# Mutations in a minibinder against an HTH arsR-type domain-containing protein

The target was an HTH arsR-type domain-containing protein from Verrucomicrobiota.

Target sequence, possibly a single domain: MTSITTDRRVEIIKALAHPVRLEIAQSLADGPRCVSDFVEKFGCDMSTVSKHLTLMRKAGWVSCEKKGLQVYYQLSCECLPTFLRCIESIGEDTSACDC

Starting minibinder: SSYRAMDAALSELMDEAKALGDETLEDLAIGFADVPIDAGREALAEVAREQLGDDYVLSPEARAIADRHRERIYAIIDRHNQ

Co-folded model of the target and the binder:
Amino acid sequence: MTSITTDRRVEIIKALAHPVRLEIAQSLADGPRCVSDFVEKFGCDMSTVSKHLTLMRKAGWVSCEKKGLQVYYQLSCECLPTFLRCIESIGEDTSACDC
Amino acid sequence: SSYRAMDAALSELMDEAKALGDETLEDLAIGFADVPIDAGREALAEVAREQLGDDYVLSPEARAIADRHRERIYAIIDRHNQ
């Protein structure tokens, strides 16, 4: 039995380390979305959005399902929304923790 | 209709990719499915290029599957957008 490597863990974290991918993750917390939804929201071209989603999918952050002519993406990790809120808190004023 | 033909082509590609177990072919299949039919052939080609990357290698079997479905999908897109 071998635990996940440090390199693999870094790659998983790196899949979130981009402004667009953080926004994708935040949007998916509210429900499944397709590439067209993200193209409209971010103004990025389709290949850029599809690439971001592939990076997140291969890391295990999202999964997808074809429904008719569209592929819908959803979070695979139920803890991700909580983690994102945690990140947001790190950026806040820390004076409450000065005790 | 072109929508039904596209739906069938994408589903068959995804099923064949899954059955083969080729991760790169699965990535390609999902990328093709990300592109709306009315976005045209160039949008599909660009997404495919991004999915394949610089260092992928498809087995001959996977390449044959990819080529066949690409030809089919391009024909559907071209007819739809005339």

All structures and binding effects described here were inferred by computation, not observed in experiments.

## D7L

In the binder's first helix, D7 formed a salt bridge with target K66 and lay against target G68. Replacing it with leucine was expected to reduce affinity sharply relative to the starting design.

L7 only grazed target K66, G68 and L69, and binder S11 and M14 also lost their contacts with K66. Leucine cannot pair with a charge, so the mutation probably released the lysine from a position that served several binder residues. It was not kept.

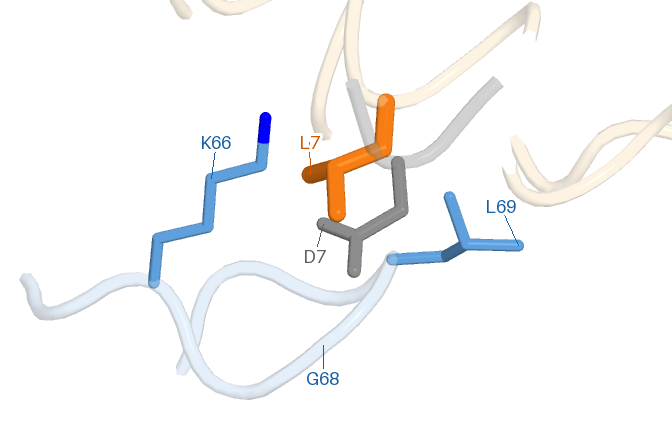
D7L near target K66, G68 and L69, with the old side chain in gray, the new one in orange and target residues in blue. Throughout, dashed lines are the polar contacts of just the one model drawn; the discussion ignores those that don't recur across predictions.

## D34P

D34, in the binder's second helix, touched target V35 and both packed against and hydrogen-bonded to target S50 and Y73. Proline here was expected to reduce affinity, and the starting design was retained.

P34 touched target V35 and M46 but made neither hydrogen bond, and contacts shifted elsewhere. The missing polar group, perhaps together with proline's constrained backbone, likely outweighed the new packing.

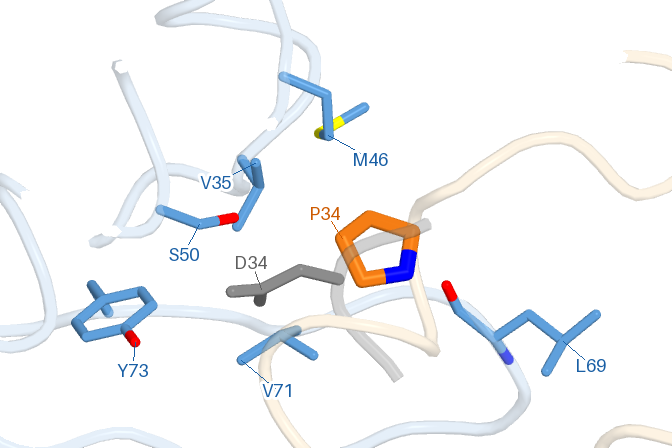
D34P with target V35, M46, S50, L69, V71 and Y73.

## D7E

This mutation lengthened binder D7, the salt-bridge partner of target K66, by one methylene group. The prediction was for reduced affinity, so aspartate stayed.

E7 merely brushed target K66 and L69, while binder M6, L10 and S11 lost contacts. Negative charge alone was apparently insufficient without the right reach.

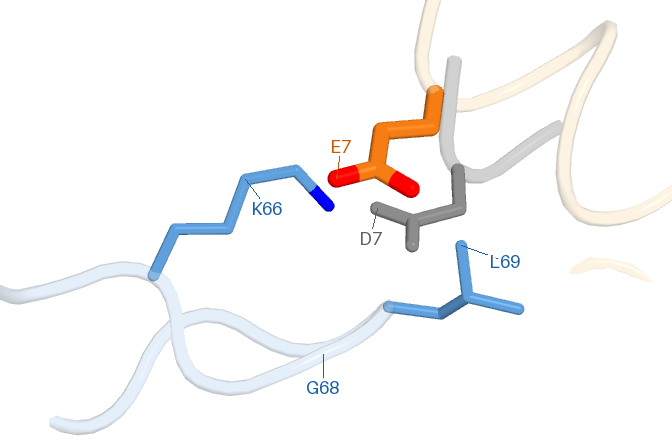
D7E beside target K66, G68 and L69.

## V47S

Serine replaced V47, which rested against target M46 and S47 from the binder's third helix. A large reduction in affinity was expected, and the design was set aside.

The binder could no longer be placed reliably, leaving its contacts unknown. A small polar side chain may have been a poor substitute for valine beside the methionine.

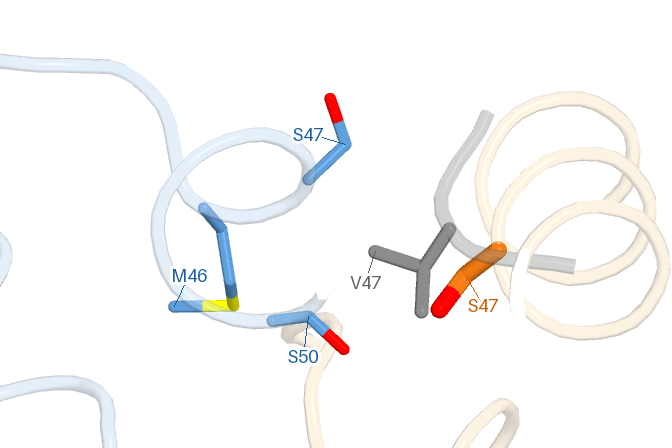
V47S with target M46, S47 and S50.

## D27W

Binder D27, in the second helix, formed salt bridges with target R57 and K58. Tryptophan in its place was expected to reduce affinity greatly and was not adopted.

No dependable binding arrangement emerged. Losing the acid beside two basic residues was a plausible cause, possibly compounded by the bulky ring.

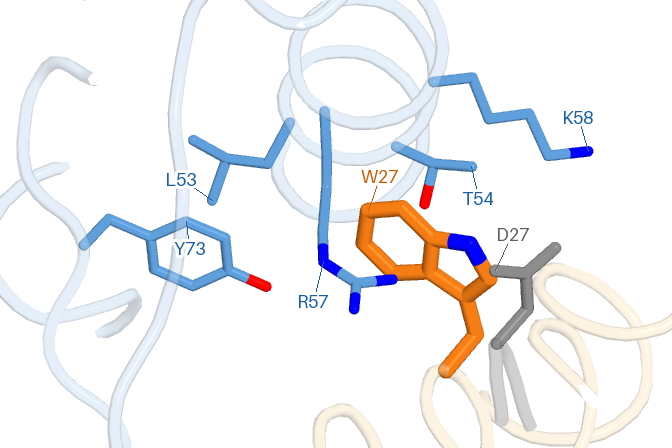
D27W with target L53, T54, R57, K58 and Y73.

## E50L

Binder E50, which leaned on target S47 from the third helix, became leucine. Predicted affinity was essentially unchanged, and the starting sequence remained the best design so far.

L50 packed against target S47 and K51 and made a backbone hydrogen bond with K51, while binder A39 reached target M46. However, binder V47 lost contact with M46, and binder Q51 lost its hydrogen bond to target S50. The gains and losses may have cancelled.

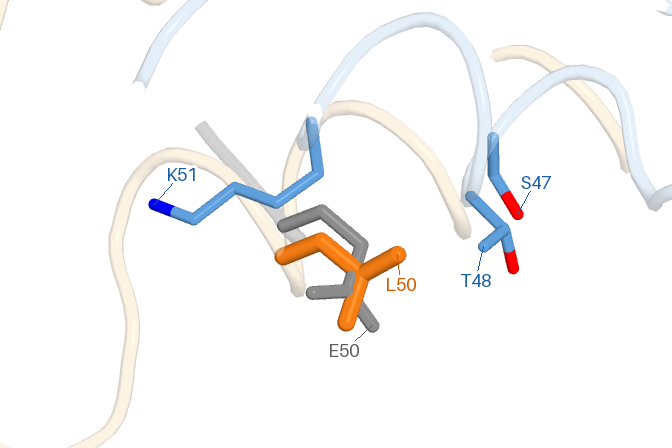
E50L beside target S47, T48 and K51.

## D34N

Asparagine, a neutral residue of similar shape, replaced binder D34 at its contact with target V35, S50 and Y73. This was expected to reduce affinity and was not carried forward.

N34 kept both hydrogen bonds but packed only against V35. The charged carboxylate may have accepted stronger bonds from the two hydroxyl groups than an amide could.

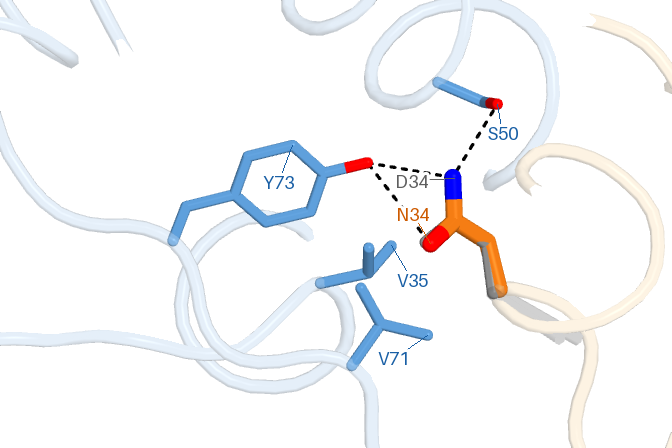
D34N with target V35, S50, V71 and Y73.

## E23F

E23, in the binder's second helix, made a salt bridge with target K58. With phenylalanine there, expected affinity fell steeply, so glutamate stayed.

The modelled complex was too uncertain to interpret, although the loss of charge pairing offered a likely explanation.

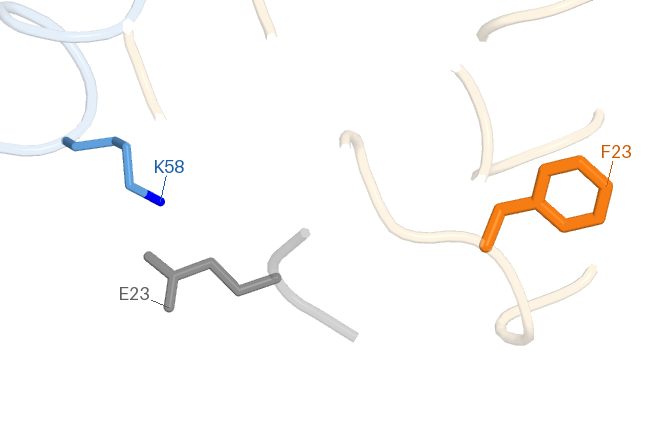
E23F laid onto the earlier design's pose, with target K58.

## V47E

This design put glutamate in place of binder V47, the neighbor of target M46 and S47. It was expected to reduce affinity severely and was dropped.

E47 hydrogen-bonded to target S50 but lost valine's packing. Together with the serine result, this suggested that the site favored nonpolar contact.

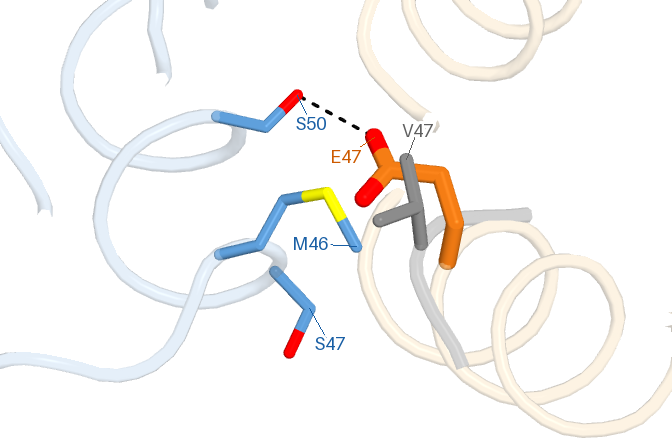
V47E near target M46, S47 and S50.

## Y3F

Binder Y3 lay against target L69 from the first helix. Removing its hydroxyl group was expected to reduce affinity, and tyrosine was retained.

F3 still packed against L69, so the contacts did not explain the difference.

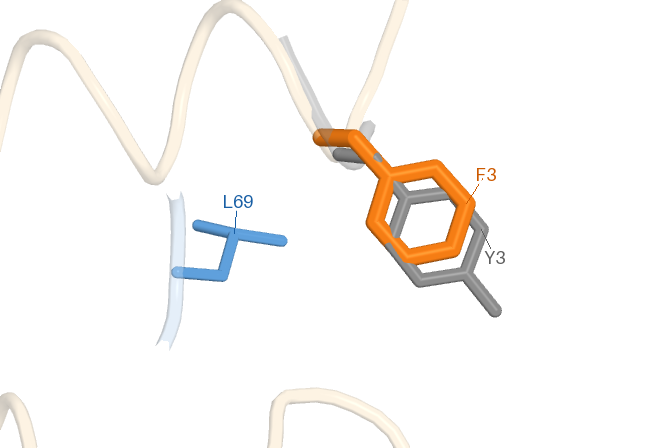
Y3F beside target L69.

## L10K

Lysine replaced L10, which touched target K66 from the binder's first helix. The mutation was expected to enhance affinity, making this the best design so far and the basis for subsequent mutations.

K10 preserved the packing against K66 and added a hydrogen bond to the backbone of target L69. Binder D7 gained a backbone hydrogen bond with K66, and binder A39 met target M46. Lysine's hydrocarbon stem probably stood in for leucine while its amino group reached a new partner, despite the positive charge nearby.

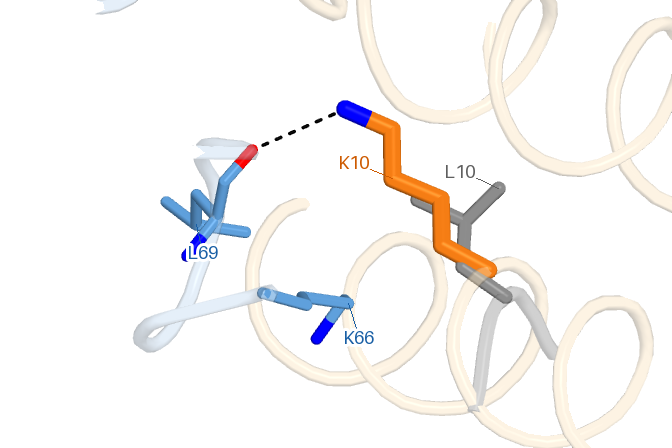
L10K with target K66 and L69.

## D27Y

In the L10K design, binder D27 packed against target T54 and K58 and formed salt bridges with R57 and K58. Tyrosine was expected to reduce affinity markedly and was not kept.

As with tryptophan, the binder's placement was uncertain. Both mutations removed charge and added bulk, so the two effects could not be separated.

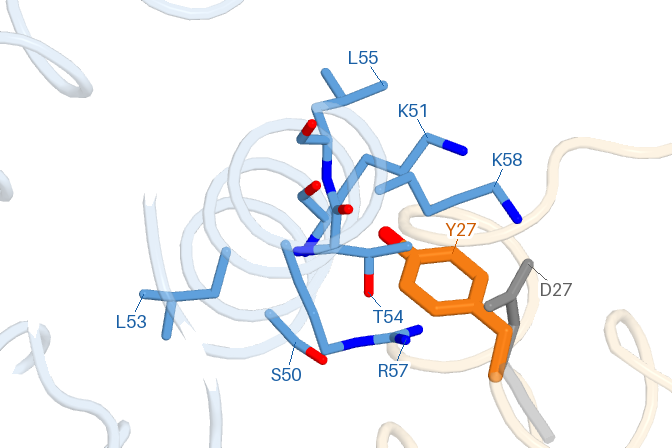
D27Y laid onto the earlier design's pose, with target S50, K51, L53, T54, L55, R57 and K58.

## D34H

Histidine took the place of binder D34 against target V35, S50 and Y73. Expected affinity was reduced relative to the best design so far, which stood.

H34 kept both hydrogen bonds and also touched target V71, and binder E50 gained a salt bridge with target K51. However, binder E46 approached the like-charged target D45, binder A39 left target M46, and binder Q51 lost its bond to the backbone of target S50. Accommodating the ring may have cost more than it gained.

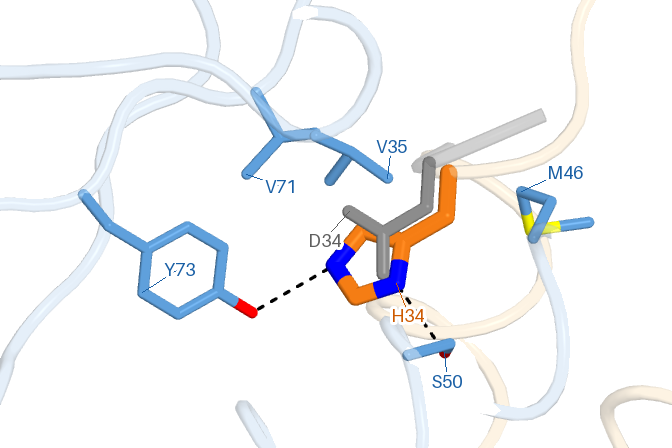
D34H with target V35, M46, S50, V71 and Y73.

## Q51S

Q51, in the binder's third helix, hydrogen-bonded to target S50 and T54 and packed against T54. Shortening it to serine was expected to reduce affinity, so glutamine remained.

S51 made no lasting contact, probably because it could not span the gap. A new salt bridge between binder E50 and target K51 apparently did not compensate.

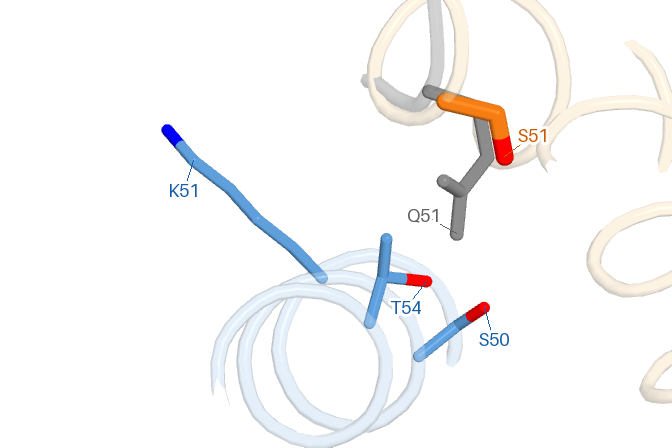
Q51S near target S50, K51 and T54.

## D34N in the L10K design

Asparagine again replaced binder D34 beside target V35, S50 and Y73, now with K10 present. Reduced affinity was predicted, and the mutation was discarded.

The hydrogen bonds survived, but packing against S50 and Y73 did not, and binder A39 and V47 lost contact with target M46. The repeated result supported a preference for aspartate's charge and fit.

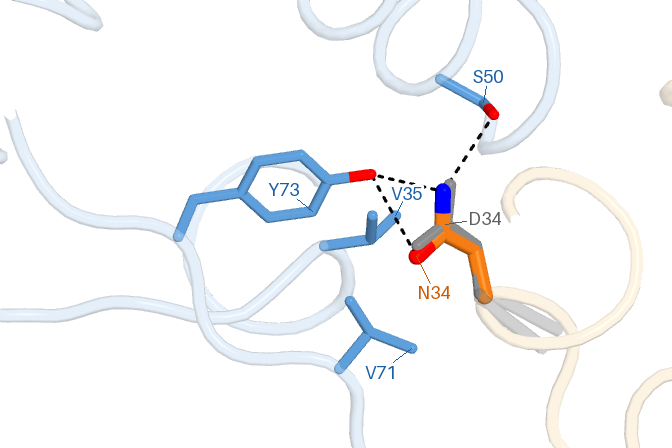
D34N beside target V35, S50, V71 and Y73.

## E23R

This mutation reversed the charge of binder E23, the salt-bridge partner of target K58. It was expected to reduce affinity greatly, leaving L10K as the best design so far.

R23 found no stable partner on the target. Repulsion may have contributed, but the phenylalanine result pointed to the missing salt bridge as a shared cause.

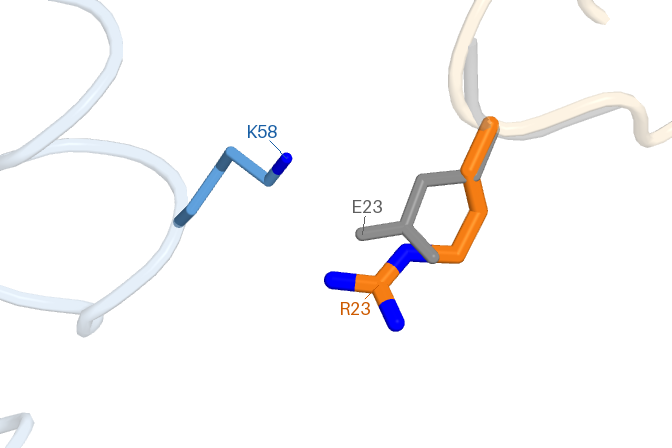
E23R with target K58.

## R41E

Binder R41 sat in a loop and made no persistent contact with the target. Changing it to glutamate was expected to enhance affinity, and the mutation was kept alongside L10K.

E41 made no persistent contact either. Binder P36 and A39 lost their packing against target M46, and binder Q51 lost its bond to the backbone of target S50. The contacts therefore did not explain the gain, though longer-range attraction to the target's basic residues was one possibility.

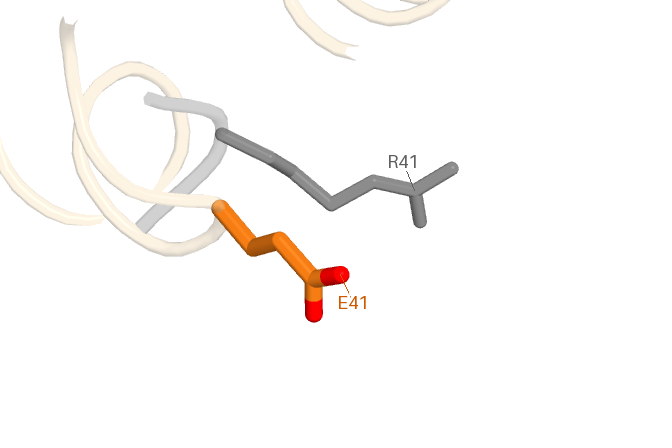
R41E, with no target residue close enough to be drawn.

## L10K + R41E

The best design overall carried L10K + R41E. Together, the mutations were expected to enhance affinity greatly over the starting design, and the interface was predicted with confidence.

Final sequence: SSYRAMDAAKSELMDEAKALGDETLEDLAIGFADVPIDAGEEALAEVAREQLGDDYVLSPEARAIADRHRERIYAIIDRHNQ

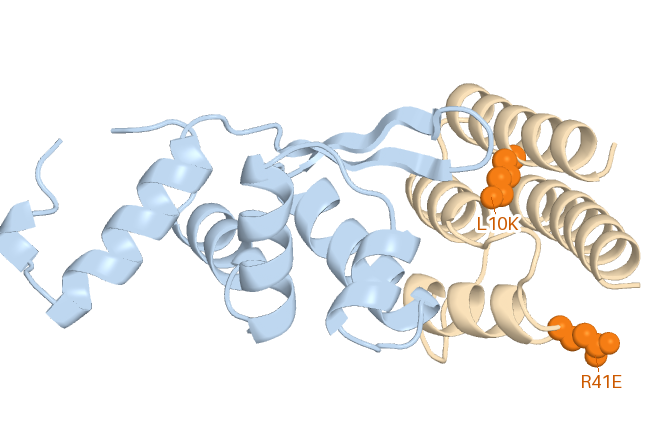
The final complex, with the target in pale blue, the binder in pale orange and the side chains of L10K + R41E as orange spheres.

## What the predictions favored

The predictions favored acidic binder residues opposite the target's basic ones: D7 against K66, E23 against K58, and D27 against R57 and K58. Length mattered at position 7, where even glutamate fell short of aspartate. The hydroxyl groups of target S50, T54 and Y73 were best served by aspartate at binder position 34 and the long amide of glutamine at 51.

Elsewhere on the binder, the preferences were nonpolar valine at 47 against target M46 and S47, tyrosine at 3 against target L69, and lysine at 10, which combined packing with a hydrogen bond to the target backbone. Position 50 tolerated leucine, and loop position 41 favored glutamate over arginine without a direct contact.

The predictions argued against replacing the salt-bridging acids with hydrophobic, aromatic or basic residues, placing a polar residue at 47, or shortening residue 51. An added contact did not reliably raise predicted affinity when existing ones were lost in exchange.